The surface we are looking at belongs to a nucleoside 2-deoxyribosyltransferase from Thermodesulfobacteriota. It is assembled from a short helical stretch and several loops, and it mixes hydrophobic side chains with polar and charged ones. The binder that covers it is a small helical protein of 64 residues. Nothing here has been tested at the bench: every structure and every effect on binding comes from a model.

Here is the target: MRFRTKMYKVYLASPLGFSPELKSYRDEIKSRLSELGCAVLDPWEGPFRPAIEEASEVQDWSARTAAFKQIATQIGKANEEMIRCCDLVLGVLDGSEVDSGTASEIGFAAALGKKCYGLRTDFRNCGDFDGIPINLQVLYWIESSGGRLFGRIEEISLP

And here is the starting binder: MYRKVQIEIKRYFRRKYRDKPRYVRYSAEKRLDMLIVGHGIDLNKLSDREARRILFRIIREYGL

Folding the sequences together gives this model.
């Protein structure tokens, strides 16, 4: 077994939790990060589903929307704390467009000086210009932070 | 080139989920996006007809 000198905490910014069918894909990404000696901060493993389900059953519109606002604030705060605590960000950029939450989290992390990486396995180009595979601002944050894009899980390499 | 198919699919989701909370439609659209990834589909290599058939088959198969 090789000696590891540092265990990075990696915030996994992704839309993958929207699809239960992609649990194995999420697990493959986490397995790769574990092979690299990283601990994963995954926002989709937070404790909010019961609260969301409870709020969705509230019949009064005013009460339901207030409950969802509080849940949304709690989720946002939890994600902010994880990003502030992480060493690196890996954004999963798959989709017809880069997910807005993922894009926002990358921008915030880059502004904090976190090194941001992207994984895009999707064959669909969604960039602003020919030859630009994703939204130009998301690409800029990744590269200017000192990170890069990866096209496949096995290509993921972290400092 | 599947741009016309993308418009068709967005219209399908708007119609099917028009009486549902916004979150339900949003989640279904995101599920489809991720299923394209999960099945490894390269839409750039498909005609519009092929893309339409595959994407609506996924929609039916997964109950979207």
């Amino acid at each position: 077994m090789r000696f590891r000198t540092k265990m990075y905490k990696v915030y996994l910014a992704s839309p993958l939790g929207f699809s239960p069918e992609l649990k194995s894909y999420r697990d493959e990404i986490k397995s790769r990060l574990s092979e690299l000696g990283c601990a994963v901060l995954d926002p989709w493993e937070g404790p909010f589903r019961p609260a969301i389900e409870e709020a969705s059953e509230v019949q009064d519109w005013s009460a339901r929307t207030a409950a969802f606002k509080q849940i949304a604030t709690q989720i946002g705060k939890a994600n902010e704390e994880m990003i502030r605590c992480c060493d690196l960000v890996l954004g999963v950029l798959d989709g017809s467009e880069v997910d807005s939450g993922t894009a926002s989290e990358i921008g915030f992390a880059a502004a904090l000086g976190k090194k941001c990486y992207g994984l895009r396995t999707d064959f669909r180009n969604c960039g602003d210009f020919d030859g630009i595979p994703i939204n130009l601002q998301v690409l800029y944050w990744i590269e200017s932070s000192g990170g890069r894009l990866f096209g496949r899980i096995e290509e993921i390499s972290l400092p | 080139m599947y741009r016309k198919v993308q418009i068709e699919i967005k219209r399908y989701f708007r119609r099917k989920y028009r009486d549902k909370p916004r979150y339900v439609r949003y989640s279904a659209e995101k599920r489809l996006d991720m299923l394209i990834v999960g099945h490894g589909i390269d839409l750039n290599k498909l005609s519009d007809r092929e893309a339409r058939r595959i994407l609506f088959r996924i929609i039916r198969e997964y109950g979207l």

Each mutant is built on the best design so far, which we will call the reference, and compared with it. Mutations are always in the binder. The starting design is our first reference, and the model cannot place it reliably on the target, so we begin without contacts we can trust.

We start with L35Y, which puts an aromatic ring and a hydroxyl in the binder's second helix. With L35Y, the binder likely ranks below the reference in predicted binding. Its placement is still uncertain, so contacts offer no explanation.

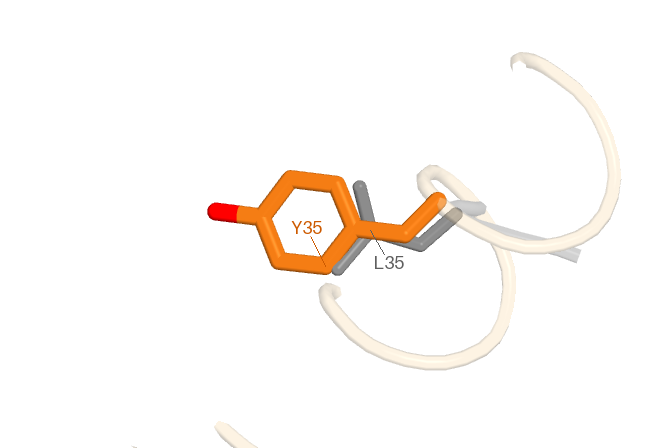
L35Y, with the old binder laid onto the new pose and no target residue near enough to draw; in the close-ups, old side chains are gray, new ones orange and target residues blue. The close-ups each come from a single predicted structure, whose polar contacts are dashed; only those that persist from model to model count as bonds in the text.

Y2E exchanges a tyrosine in the loop at the binder's N terminus for an acid. If we apply it, binding is expected to stay roughly flat. No dependable pose emerges, and we keep the tyrosine.

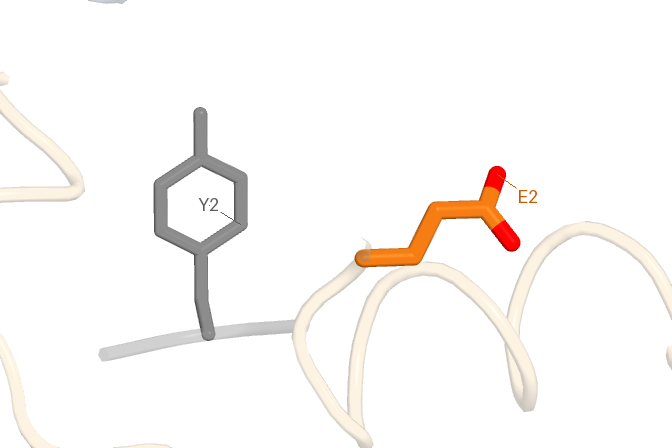
Y2E, with the old binder laid onto the new pose and no target residue in range.

L35F returns to the binder's Leu35, this time with a ring that has no hydroxyl. The binder bearing it is predicted to engage the target less tightly than the reference does. The pose remains unresolved, but since both aromatics fare worse, we might infer that a bulky ring suits this position poorly.

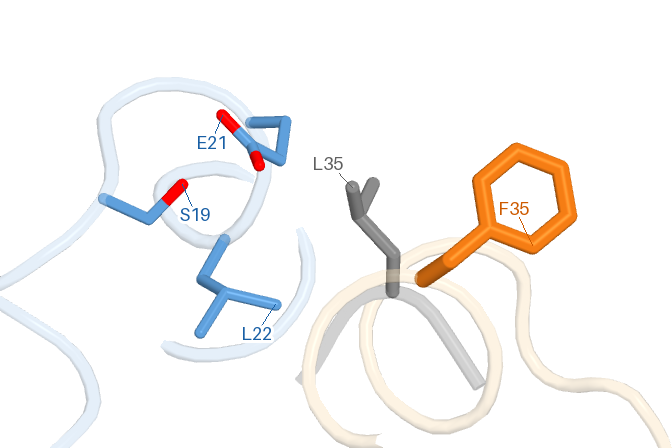
L35F, with the target's Ser19, Glu21 and Leu22.

Now we combine K30E, M34R and I41Q, reversing one charge and adding another in the second helix, and making a loop residue polar. Per the model, the combination probably lowers affinity. With no reliable pose and all three made together, we cannot assign the blame.

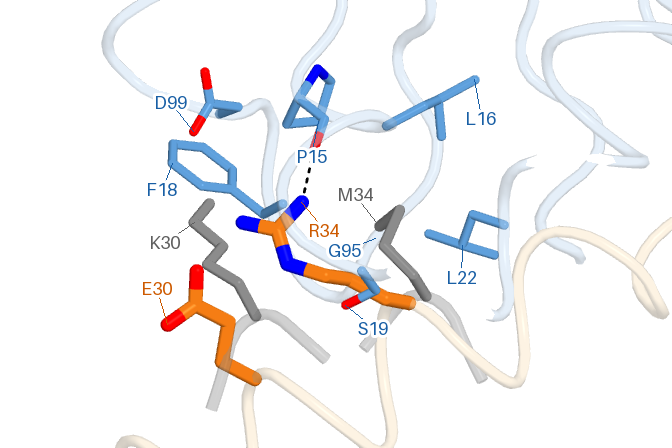
M34R and K30E, with target residues including Pro15, Phe18, Leu22 and Asp99.

R31M removes a positive charge from the same helix while keeping a long side chain. Predicted affinity turns out lower. The charge may matter, although there is still no trustworthy pose to show us a partner for it.

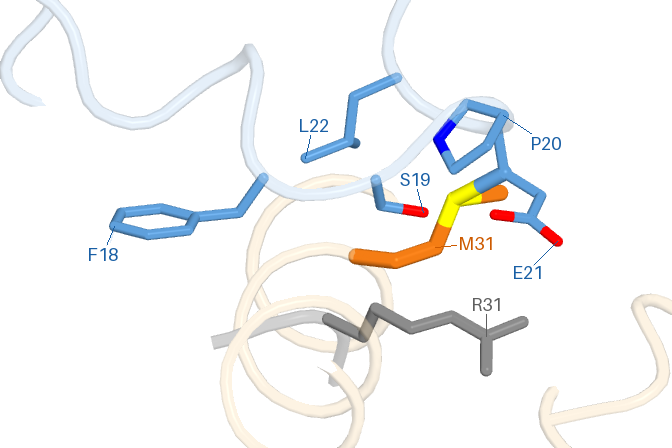
R31M, with the target's Phe18, Ser19, Pro20, Glu21 and Leu22.

N44S shortens a polar residue in the loop after the binder's second helix. In the model, this mutant grips the target about as well as the reference. Its position on the target is no clearer, and the starting design stays in place.

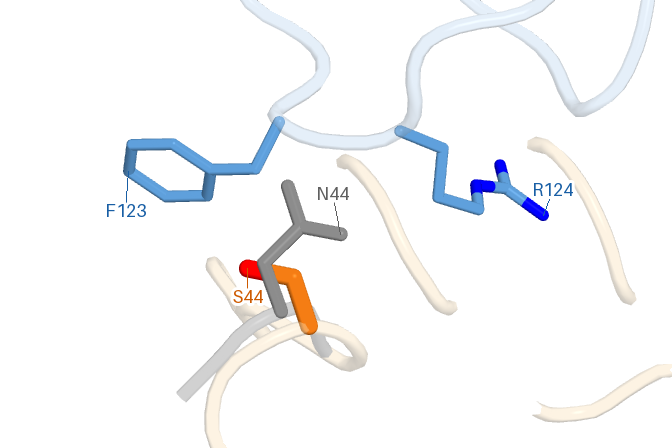
N44S, with the target's Phe123 and Arg124.

In the same loop, G40R puts a long, positive side chain where there was only glycine. With G40R, the binder likely ranks above the reference in predicted binding. We now have a confident pose, in which the new arginine hydrogen-bonds to the target's Thr121. That bond may help anchor the binder, and losing the glycine may also stiffen the loop. This mutant becomes the reference.

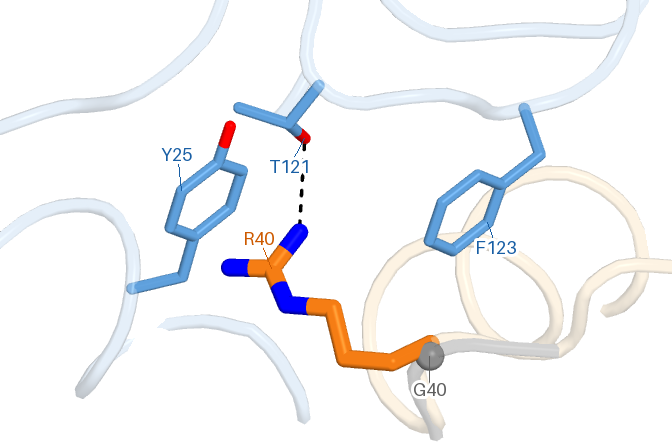
G40R, with the target's Tyr25, Thr121 and Phe123.

D33G removes a side chain from the second helix. The binder's Asp33 lies against the target's Gly95 and Ser96, and hydrogen-bonds to both the side chain and backbone of that serine. It also holds the target's Arg124 through a salt bridge and a hydrogen bond from its own backbone. If we apply D33G, binding is predicted to fall sharply. The model can no longer settle on a pose. Presumably the carboxylate ties these target loops to the binder, though glycine could also weaken the helix.

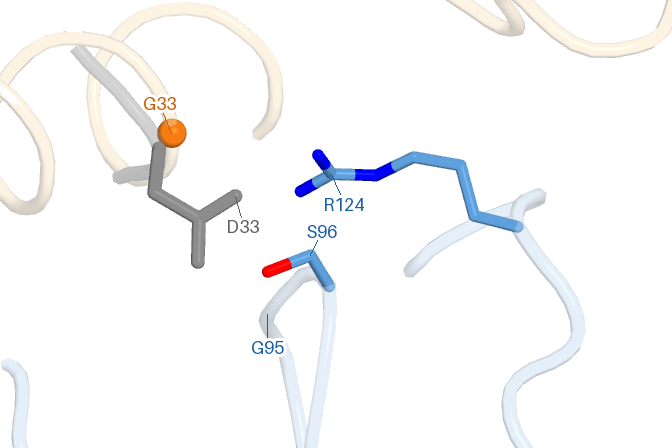
D33G, laid onto the earlier design's pose, with the target's Gly95, Ser96 and Arg124.

Next we take K30A, R31E and L35F together. The binder's Lys30 rests on the target's Phe18 and forms a salt bridge with its Asp99. The binder's Arg31 pairs with the target's Glu21, which the binder's Leu35 also touches. The binder bearing all three is predicted to engage the target far less tightly, and its placement becomes uncertain. Removing both salt bridges and setting an acid opposite an acid is a plausible cause, but we cannot separate the contributions.

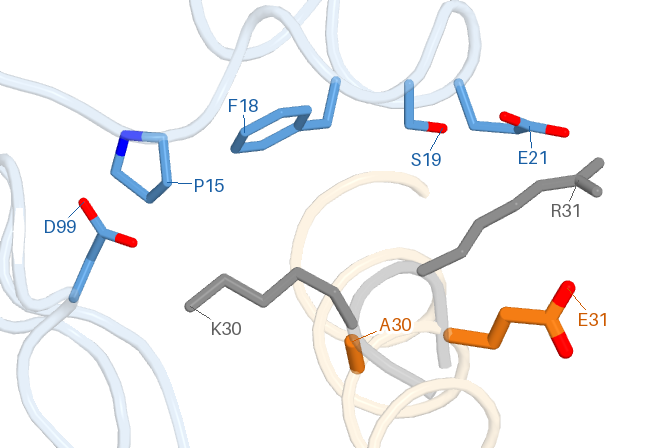
K30A and R31E, with target residues including Phe18, Glu21 and Asp99.

M34A trims the binder's Met34, which nestles against the target's Pro15, Ser19 and Leu22. Per the model, it probably lowers affinity a great deal. Again no reliable pose survives. Alanine is comfortable in a helix, so the likelier problem is that a methyl group leaves this largely hydrophobic patch unfilled.

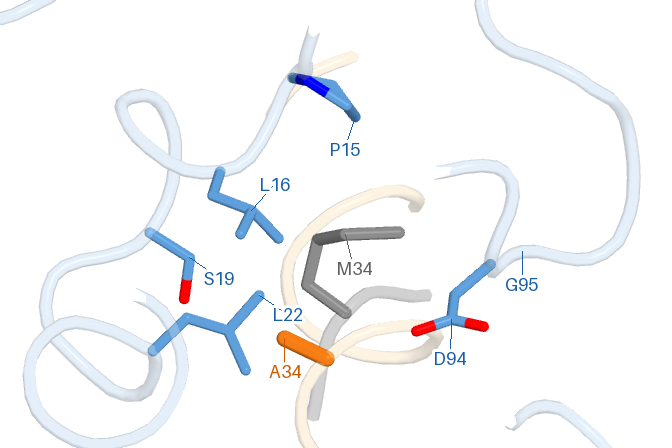
M34A, with target residues including Pro15, Leu16, Ser19 and Leu22.

M34L offers the same patch a branched hydrophobic side chain in place of the flexible methionine. Predicted affinity turns out higher. The leucine keeps the methionine's partners and adds the target's Leu16, while the binder's Leu35 now reaches the target's Leu22. It seems that this spot needs nonpolar bulk and that leucine has the better shape. We carry M34L forward alongside G40R.

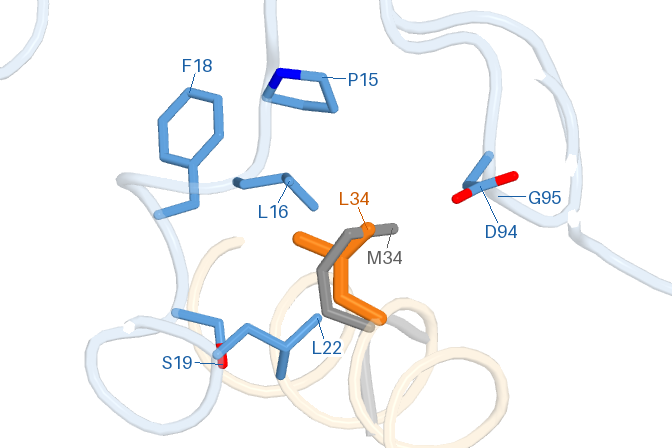
M34L, with target residues including Pro15, Leu16, Ser19 and Leu22.

E61K reverses a charge in the binder's third helix, where Glu61 has no lasting contact with the target. In the model, this mutant grips the target about the same. The lysine finds no partner either. The binder's Leu34 and Leu35 both slip off the target's Leu22 without apparent cost, so those particular contacts may be marginal. The reference stands.

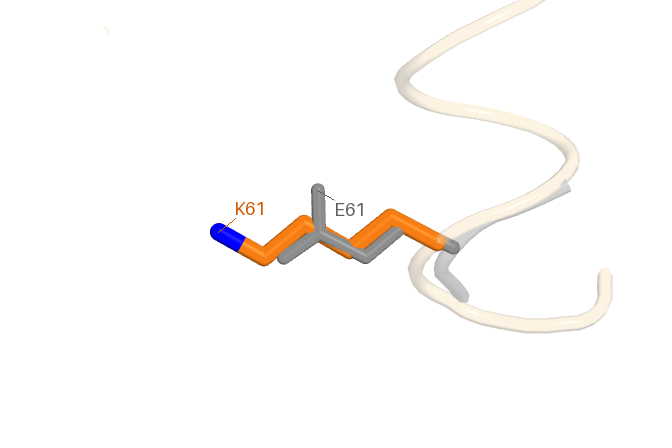
E61K, with no target residue near enough to draw.

R31K keeps the positive charge at the binder's Arg31, which in this reference leans on the target's Ser19 and forms the salt bridge to its Glu21. With R31K, the binder likely ranks far below the reference in predicted binding, and the pose is no longer dependable. So charge alone appears insufficient. Arginine reaches farther than lysine, and its flat guanidinium group can meet a carboxylate with paired hydrogen bonds. Methionine, which also fared worse here, lacks that group too.

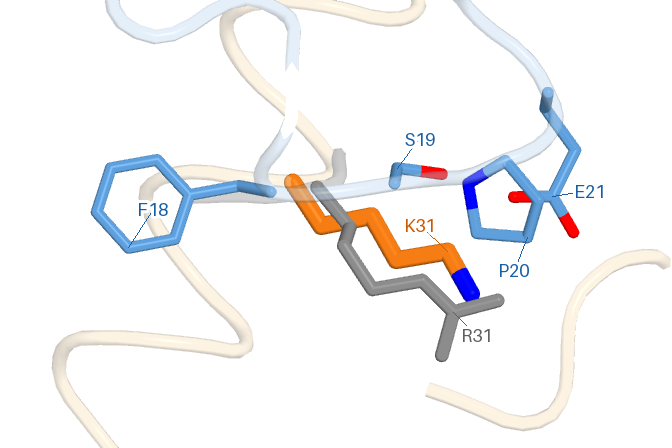
R31K, with the target's Phe18, Ser19, Pro20 and Glu21.

R40N puts a short, neutral amide in place of the binder's Arg40, which at this stage only grazes the target's Thr121 and Phe123. If we apply it, binding is expected to go down. The asparagine settles against the target's Phe123, and the binder's Tyr26 picks up the target's Phe18. However, the binder's Leu35 and Val37 lose the target's Leu22 and Tyr25, respectively. Perhaps the shorter side chain, out of touch with the threonine, lets the binder sit differently.

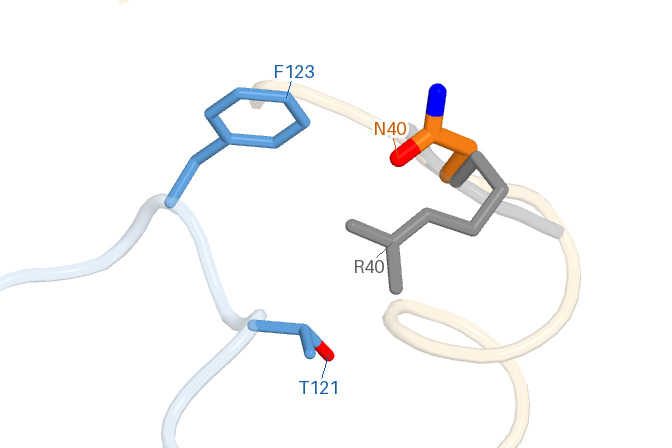
R40N, with the target's Thr121 and Phe123.

R40E replaces that same lightly touching arginine with an acid. The binder bearing it is predicted to engage the target less tightly. The glutamate just brushes the target's Phe123, and the binder's Tyr26 again gains the target's Phe18. Arginine has now outdone glycine, asparagine and glutamate. Its reach toward the target's Thr121 may be the reason, though such faint contacts explain the preference only in part.

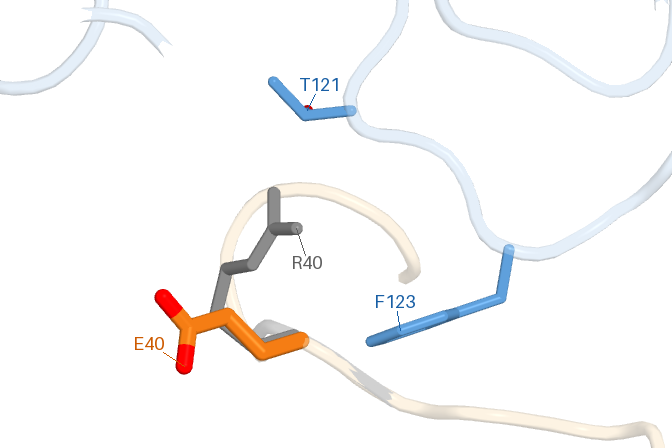
R40E, with the target's Thr121 and Phe123.

S27V swaps a small polar residue in the second helix for a hydrophobic one; the binder's Ser27 has no persistent partner on the target. Per the model, S27V probably boosts affinity. The valine sits against the target's Phe18, as does the binder's Tyr26, and the binder's Arg40 now rests on the target's Phe123. The tyrosine contact also appeared in mutants that fared worse, so the valine's own nonpolar packing on the ring is the more persuasive explanation. S27V joins the reference.

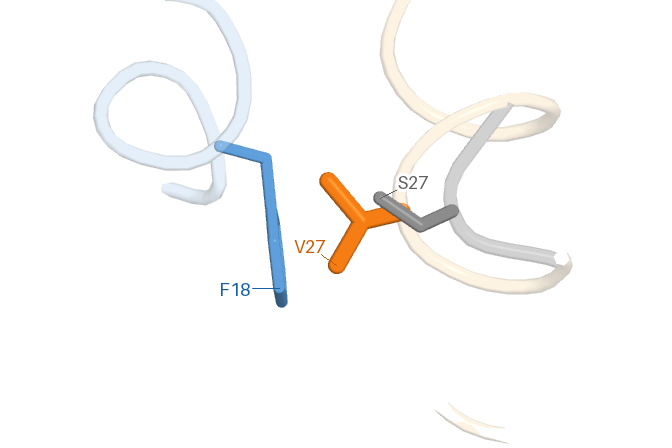
S27V, with the target's Phe18.

We try E61K on this new background, where the binder's Glu61 still makes no regular contact with the target. Predicted affinity turns out essentially unchanged. The lysine stays unengaged, which suggests that either charge is tolerated here, and we keep the glutamate.

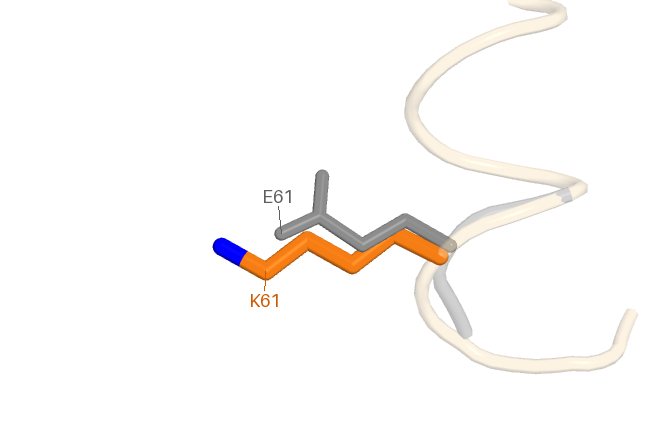
E61K, again with no target residue in range.

Now consider Y2N, K4R and I58L, in the binder's N-terminal loop, first helix and third helix. None of the original residues touches the target consistently. In the model, this mutant grips the target better. The new residues make no consistent contact either, and the binder's Leu35 loses the target's Leu22, so contacts do not account for the gain. An effect on the binder's own fold is possible, but no single mutation can take the credit. We keep all three.

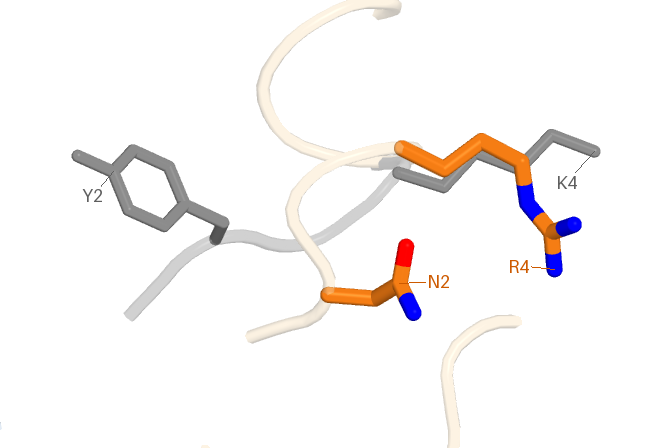
Y2N and K4R, with the old binder laid onto the new pose and no target residue near enough to draw.

That gives us the best design overall, carrying Y2N, K4R, S27V, M34L, G40R and I58L: MNRRVQIEIKRYFRRKYRDKPRYVRYVAEKRLDLLIVGHRIDLNKLSDREARRILFRLIREYGL

Its predicted binding is far better than that of the starting design, and the model places it with confidence.

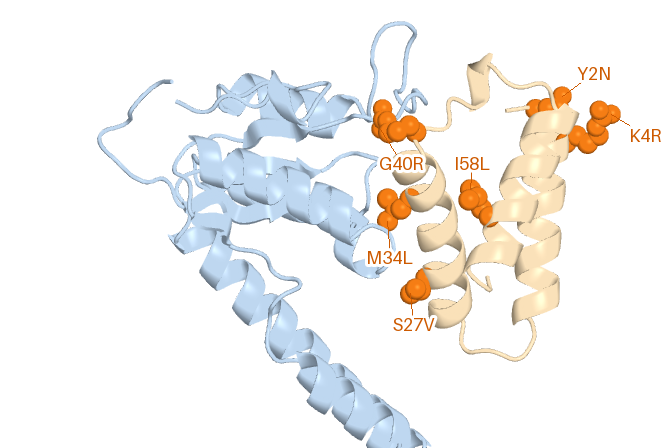
The final complex, with the target pale blue, the binder pale orange and the side chains that differ from the start as orange spheres.

So what does this target want? The predictions favor a binder whose second helix carries most of the interface, with hydrophobic side chains held among well-placed charges. They favor leucine at binder position 34, against the target's Pro15, Leu16, Ser19 and Leu22, and valine at 27, joining the binder's Tyr26 on the target's Phe18. They favor aspartate at binder position 33 for the target's Ser96 and Arg124, and arginine specifically at 31 for its Glu21. The binder's Lys30 pairs with the target's Asp99, though we never changed it alone. In the following loop, they favor arginine at 40, which in the final design hydrogen-bonds to the side chain and backbone of the target's Thr121 and lies against its Phe123.

Other contacts complete the modelled interface, with less evidence for what each needs. The binder's Leu35 and Tyr62 touch the target's Glu21, its Ile36 meets the target's Arg124, and its Val37 sits among the target's Tyr25, Asp94 and Asp122. The binder's Asp42 rests on the target's Phe123, whose backbone hydrogen-bonds to the binder's Asn44.

As for what to avoid in the binder, the predictions argue against stripping the side chain at 33 or shrinking the one at 34, against aromatic rings at 35, and against asparagine or glutamate at 40. They also argue against replacing Arg31, even with a residue as similar as lysine.